Q: Which surface of glucose-inhibited division protein A, from Enterobacteriaceae, does this nanobody cover?

The target sequence, possibly a single domain, is MRSKSSWRNENTLLPATLDYRQVSGLSNEVIAKLNDHKPASIGQASRISGVTPAAISILLVWLKKQGMLRRSA

The starting nanobody is QVQLVETGGGLVQPGGSLRLSCAASGFTDDIDIMGWARQVPGKGLEWVSYIEDDGNIWYQDSVKGRFTISRDNAKSTVYLQMNSLKPEDTAVYYCATVYWDDSTNRVKKSWGQGTQVTVSS

In silico complex, binder last:
């Protein structure tokens, strides 16, 4: 269990076919981990070792601009 | 030009409170993410909390329940209410934004100058 998971949008969905090399501002390590794990949600992404809160903030902004930000509610 | 101006730092005893404010200028739309990072002496920079323009919030575990982030979109201002302060919270606190930059079609970050928070008896 990750001790720091407190995002209100944990159930925000991630596109199944996204190549994270497109996401400006992500490090090569984060890109590799996201492409390898193919997380289904922001919550899943945040629990991947090496995917930091900084990386999640970048991803959220990028998804919103691309019109891909989908929230469960 | 994007500018971030922090206020509210200072010296406080353990158990005390401080309220940080950061006003942003130079943005044409609501800022996607506003928040706070801190530089603890001898350590790297770490995110403390951030808040999205729709009100979604993240806190790091060490401050959860003690710190409260909020923003006023009309003023492009983010606040950090820090309660129950501990010596471990001593750091330079930087206002930060994460936003989409239309001129480069990239996600960008901007930082303020930092404000010192010292928690000491």
């Amino acid at each position: 269990m990750r001790s720091k998971s407190s995002w209100r949008n944990e159930n925000t969905l991630l596109p199944a076919t996204l190549d994270y090399r497109q996401v400006s501002g992500l490090s090569n390590e984060v890109i590799a981990k996201l492409n390898d794990h193919k997380p289904a949600s922001i919550g899943q992404a945040s629990r991947i070792s090496g995917v930091t809160p900084a990386a999640i903030s970048i991803l959220l902004v990028w998804l919103k601009k691309q019109g891909m930000l989908r929230r469960s509610a | 030009q994007v500018q971030l101006v922090e206020t509210g730092g200072g010296l406080v005893q353990p158990g005390g409170s401080l309220r940080l404010s950061c006003a942003a200028s130079g943005f044409t739309d609501d800022i996607d993410i506003m928040g706070w990072a801190r530089q603890v002496p001898g350590k790297g920079l770490e995110w403390v909390s951030y808040i999205e323009d729709d009100g979604n919030i993240w806190y790091q575990d060490s401050v959860k329940g003690r710190f409260t982030i909020s923003r006023d979109n009309a003023k492009s201002t983010v606040y950090l209410q820090m309660n129950s302060l501990k010596p471990e919270d001593t750091a330079v606190y930087y206002c930060a934004t994460v936003y989409w930059d239309d001129s480069t079609n990239r996600v960008k970050k901007s930082w303020g100058q930092g404000t010192q928070v010292t928690v000491s008896s």

A: Mainly a helix running from target P53 to K65, nonpolar along much of its face and ending in lysines, plus a patch around W7 and N9 and a loop at S24. Numbering is sequential along each chain, with no antibody scheme. All structures and binding outcomes here are computed, not measured.

Q: Taking the starting design as the template, would D54N+D102Y disrupt binding?

A: No, predicted binding looks undisturbed. Position 54, in CDR2, only grazes target R71 either way. In CDR3, Y102 replaces a salt bridge to target K65 with a hydrogen bond and packing, apparently an even trade. The template stays.

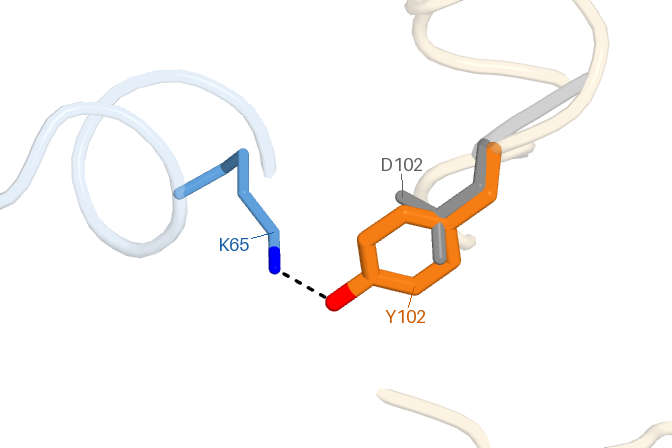
D102Y beside target K65, with the old side chain grey, the new one orange and target residues blue. Dashes in these pictures mark polar contacts in a single prediction; the text follows the consensus of the predictions, so the two can differ.

Q: Characterise the effect of N56L+W100Y.

A: Unfavourable: modelled binding suffers. Position 56, in CDR2, remains at the fringe. In CDR3, Y100 packs on target K65 as the tryptophan does and adds a hydrogen bond to Q66. But the pose shifts, and binder D32, D53 and D102 lose their salt bridges to target K64 and K65, which may outweigh that gain.

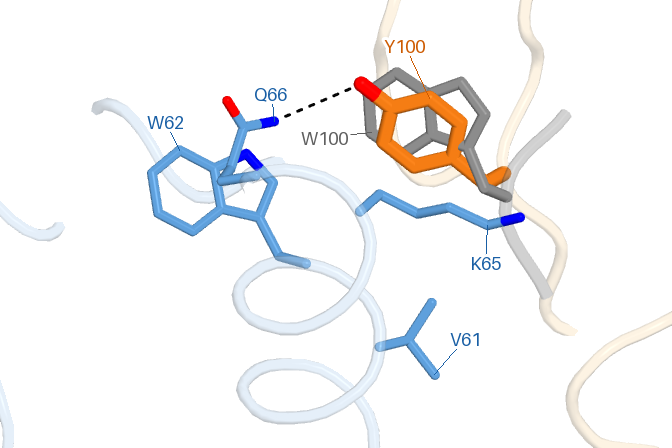
W100Y with target V61, W62, K65 and Q66.

Q: Is binding better after N56S+W58Y, or not?

A: Not. It's predicted to be worse. S56 makes as little contact as the asparagine. W58, in CDR2, lies against target W7 and P53, whereas the smaller tyrosine holds only P53, and binder Y50 slips off that proline. Thinner aromatic packing is a plausible cause.

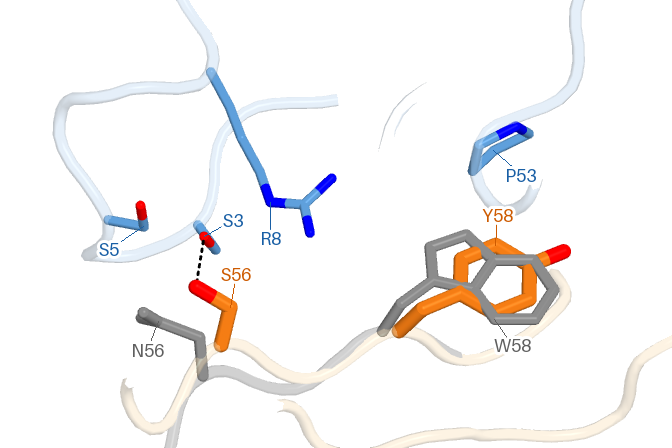
W58Y and N56S with target S3, S5, R8 and P53, the old binder overlaid on the new pose.

Q: Would N56L+Y99D disrupt binding?

A: Yes, severely in the prediction, which finds no reliable pose. In the template, N56 only brushes target R8 and N9, and Y99 in CDR3 hardly reaches V61, so the contacts don't explain this. Y99 might support its own loop.

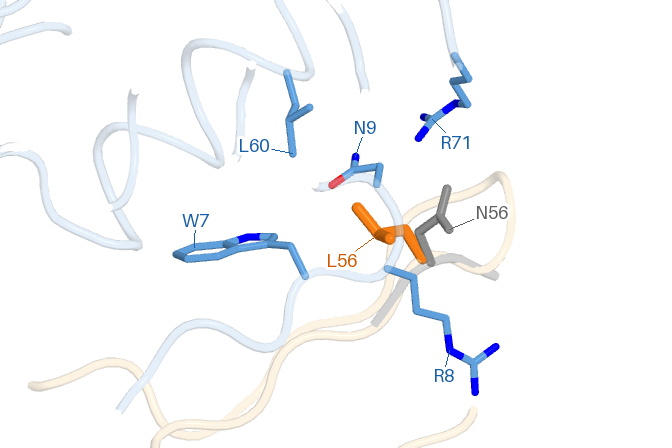
N56L with target W7, R8, N9, L60 and R71, the variant overlaid on the earlier pose.

Q: What is the effect of Y50I+W100R?

A: Very unfavourable: the modelled complex has no dependable arrangement. Y50, in CDR2, packs on target W7, P53 and S57 and hydrogen-bonds to the P53 backbone, a bond isoleucine's side chain cannot make. Arginine at 100 would put a positive charge beside target K65. Either could be responsible.

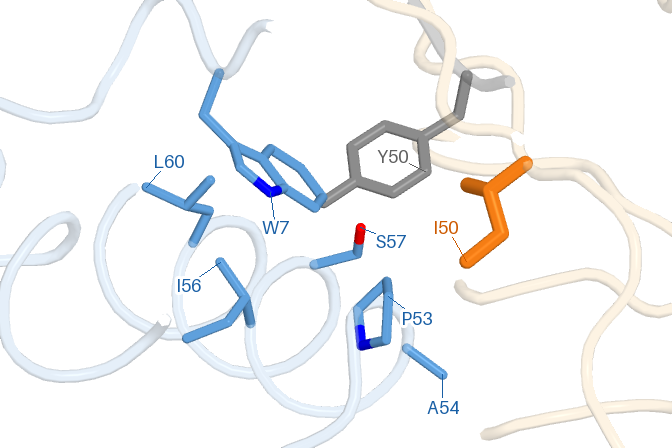
Y50I with target W7, P53, A54, I56, S57 and L60.

Q: Is binding better after D102Y+R106K?

A: Not better; about unchanged in the prediction. Y102 hydrogen-bonds to target K65, and K106 in CDR3 rests on target S24 as the arginine does. The pose shifts: among other exchanges, binder E52 gains a salt bridge to target K4 while D32 loses its bridge to target K64. These seem to balance, and the template stays.

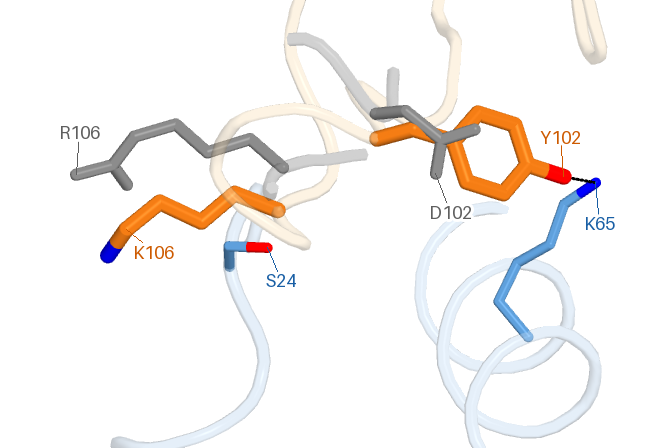
R106K and D102Y with target S24 and K65.

Q: Would I33P+V107P disrupt binding?

A: Yes, predicted binding falls sharply, leaving no trustworthy pose. I33, in CDR1, packs on target S57 and V61. V107, in CDR3, covers target I58, V61 and W62 and makes a backbone hydrogen bond to S24. Proline constrains the backbone and lacks an amide hydrogen, so either change could upset its loop.

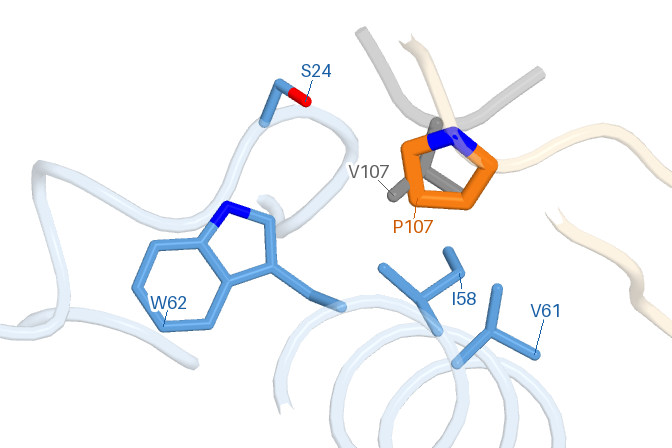
V107P with target S24, I58, V61 and W62.

Q: Characterise D102Y+V107P.

A: Neutral: computed binding is essentially unaltered, so neither change is kept. P107 gives up the hydrogen bond but packs on target S24, I58, V61 and W62, and binder W100 gains packing on V61 and W62. Y102 again trades its salt bridge for a hydrogen bond and packing on target K65. Proline can evidently fit at 107, which casts suspicion on I33P in the previous variant.

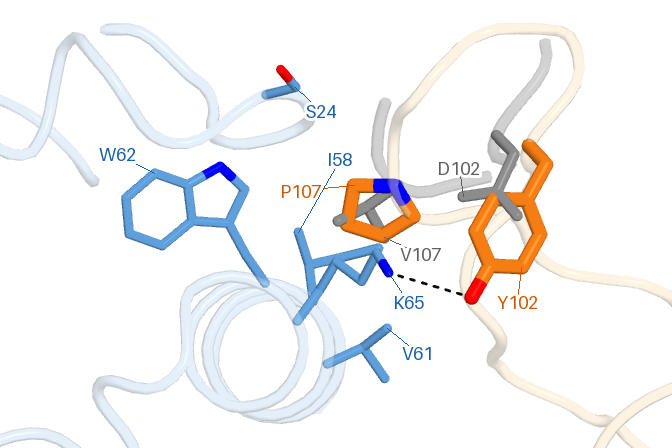
V107P and D102Y with target S24, I58, V61, W62 and K65.

Q: Is binding better after N56D+K109I, or not?

A: Better, yes, as predicted. Where asparagine hardly touches, D56 packs on target W7 and R8 and hydrogen-bonds to N9 and to the backbone of R8 and N9. A carboxylate is well suited to accepting bonds from backbone amides. In CDR3, K109 has no stable contact, while I109 packs on the nonpolar target I58. Binder Y50 loses its packing on target P53. Either change may supply the gain, and both enter the template.

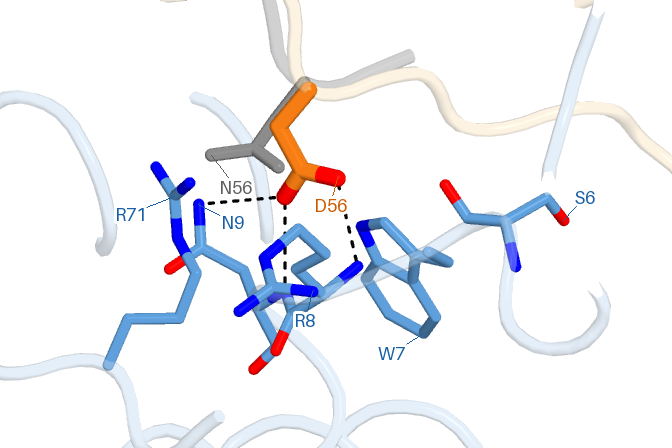
N56D with target S6, W7, R8, N9 and R71.

Q: Would D56R+Y99F disrupt binding?

A: Yes, modelled binding weakens. R56 packs on target R8 and R71, but brings like charges together and loses the aspartate's hydrogen bonds. F99 skims target V61 just as tyrosine does, so position 56 is the likelier cause.

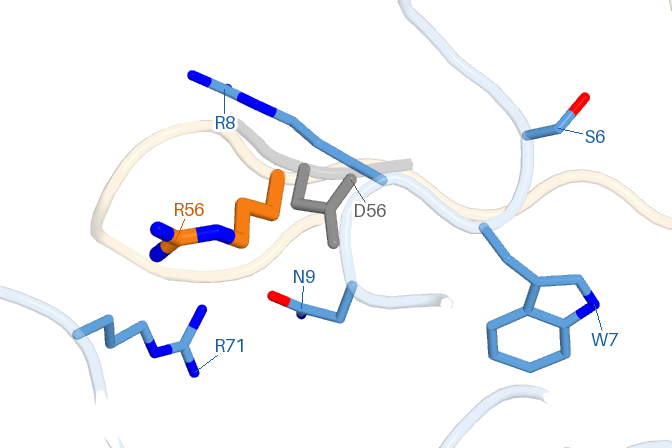
D56R with target S6, W7, R8, N9 and R71.

Q: How would you characterise Y50P+D56L?

A: Strongly unfavourable for predicted binding. Y50 packs on target S57 in this template, and proline scarcely reaches it. L56 lies against target S5 and R8 but cannot reproduce the aspartate's hydrogen bonds. Proline may also distort the strand leading into CDR2.

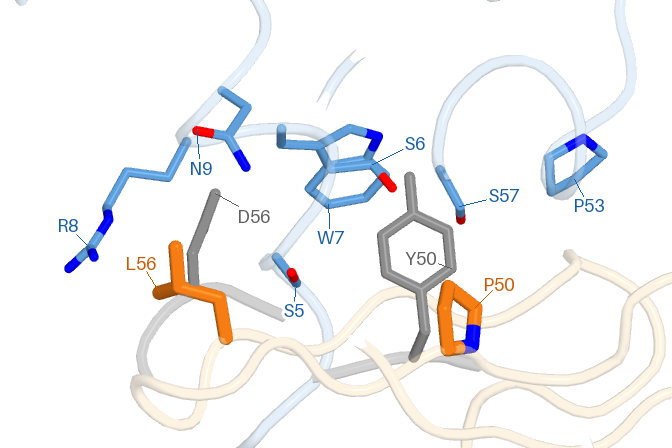
D56L and Y50P with target S5, S6, W7, R8, N9, P53 and S57.

Q: Is binding better after V98M+W100Y?

A: No, it's predicted to be far worse, with no credible pose. V98, in CDR3, fits against target S57, I58 and V61, where a longer methionine may be crowded. W100 packs on target K65, and tyrosine there has already featured in a weaker variant, so the blame can't be assigned.

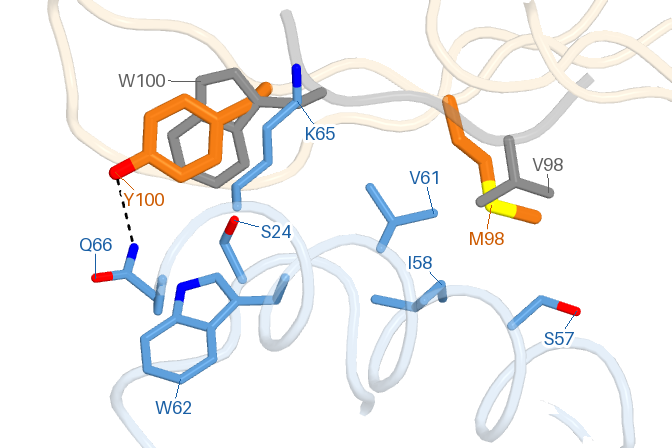
W100Y and V98M with target S24, S57, I58, V61, W62, K65 and Q66.

Q: Would Y50R+D56L disrupt binding?

A: Yes, computed binding drops steeply. R50 hydrogen-bonds to target S57 in place of the ring's packing, L56 merely brushes target N9, and binder W58 comes off target W7. Both variants with D56L lose the aspartate's hydrogen bonds, though both also replace Y50.

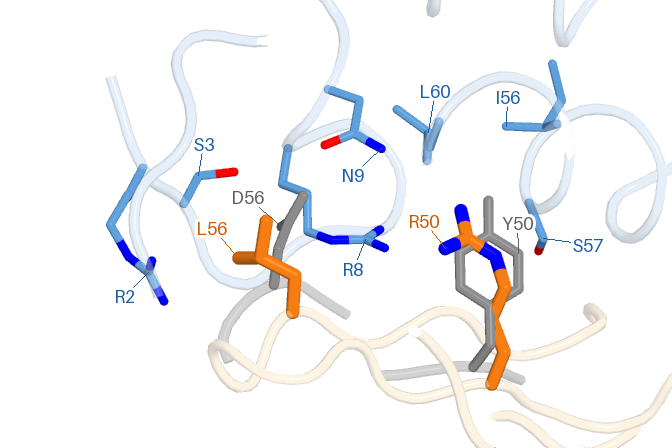
D56L and Y50R with target R2, S3, R8, N9, I56, S57 and L60.

Q: Characterise the effect of V98P+D102H.

A: Very unfavourable: the prediction settles on no convincing pose. The changes replace the valine against target S57, I58 and V61 and the aspartate paired with target K65. Since position 102 tolerates tyrosine, the proline is the stronger suspect, perhaps by bending the base of CDR3.

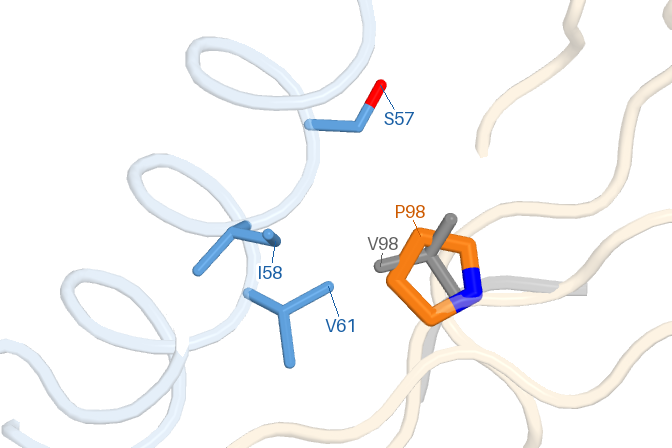
V98P with target S57, I58 and V61.

Q: Is binding better after E52Q+V107P, or not?

A: Better, yes, in the model. Q52, in CDR2, keeps the hydrogen bond to target N9 while shedding a negative charge, which may ease repulsion from binder D56. P107 again exchanges the bond to target S24 for packing, and binder W100 again spreads onto target V61 and W62. Binder Y50 loses its packing on target S57. V107P brought no net gain alongside D102Y, so the credit is uncertain. Both changes join the template.

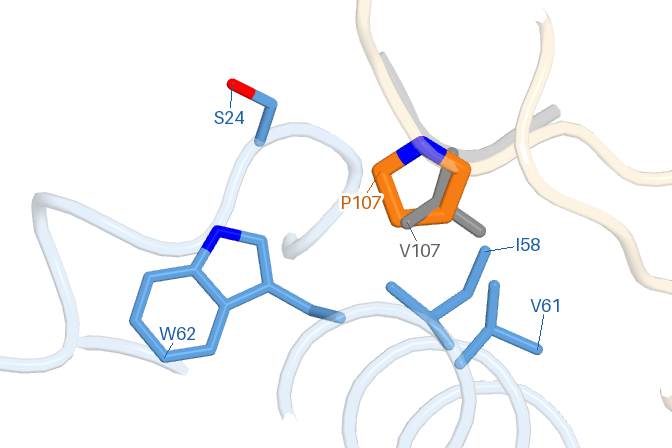
V107P with target S24, I58, V61 and W62.

Q: Would Y50E+I57L disrupt binding?

A: Yes, predicted binding declines. Y50 now touches the target only lightly, and E50 actually adds a hydrogen bond to target S57. Position 57, in CDR2, grazes target W7 either way. However, binder D54 loses a salt bridge that it makes to target R71 in this template. The cost may be indirect, with the tyrosine helping to position CDR2.

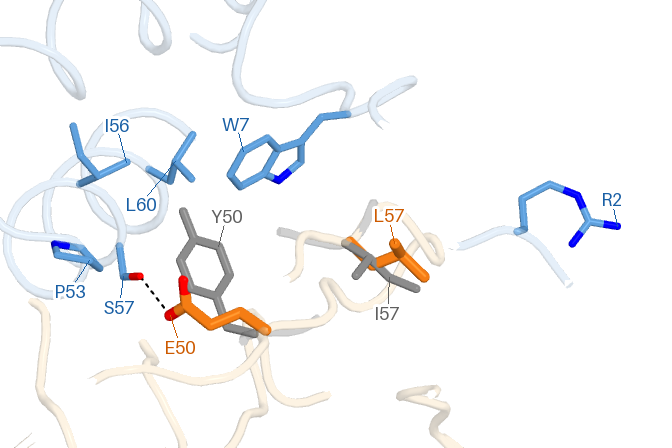
Y50E and I57L with target R2, W7, P53, I56, S57 and L60.

Q: Which design comes out best overall?

A: The one carrying E52Q+N56D+V107P+K109I. Its modelled interface is confident, and it is predicted to bind far better than the start.

Its sequence is QVQLVETGGGLVQPGGSLRLSCAASGFTDDIDIMGWARQVPGKGLEWVSYIQDDGDIWYQDSVKGRFTISRDNAKSTVYLQMNSLKPEDTAVYYCATVYWDDSTNRPKISWGQGTQVTVSS

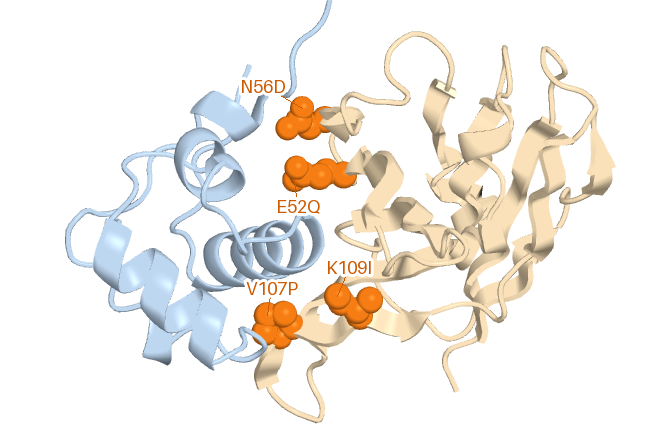
The final complex, with the target pale blue, the binder pale orange and side chains that differ from the start as orange spheres.

Q: What does this target want from a binder?

A: The predictions favour nonpolar cover along the helix. Binder I33, V98, P107 and I109 supply compact side chains over the stretch from target S57 to W62. Large aromatics flank them: W100 on target V61, W62 and K65, W58 on target W7 and P53, and framework W47 on target P53 and A54.

Around that core, they favour acids facing the target's basic residues: binder D32 and D53 at target K64, D54 at target R8 and R71, and D102 at target K65, where tyrosine also serves. The target's R8 and N9 call for hydrogen-bonding partners, provided by binder D56 and Q52.

They disfavour arginine or leucine in place of binder D56, smaller rings at 58 or 100, aspartate at 99, proline at 33, and proline or methionine at 98. Every variant replacing Y50 also fares worse, even when its direct contacts are slight. Because all changes come in pairs, these preferences for single positions remain inferences.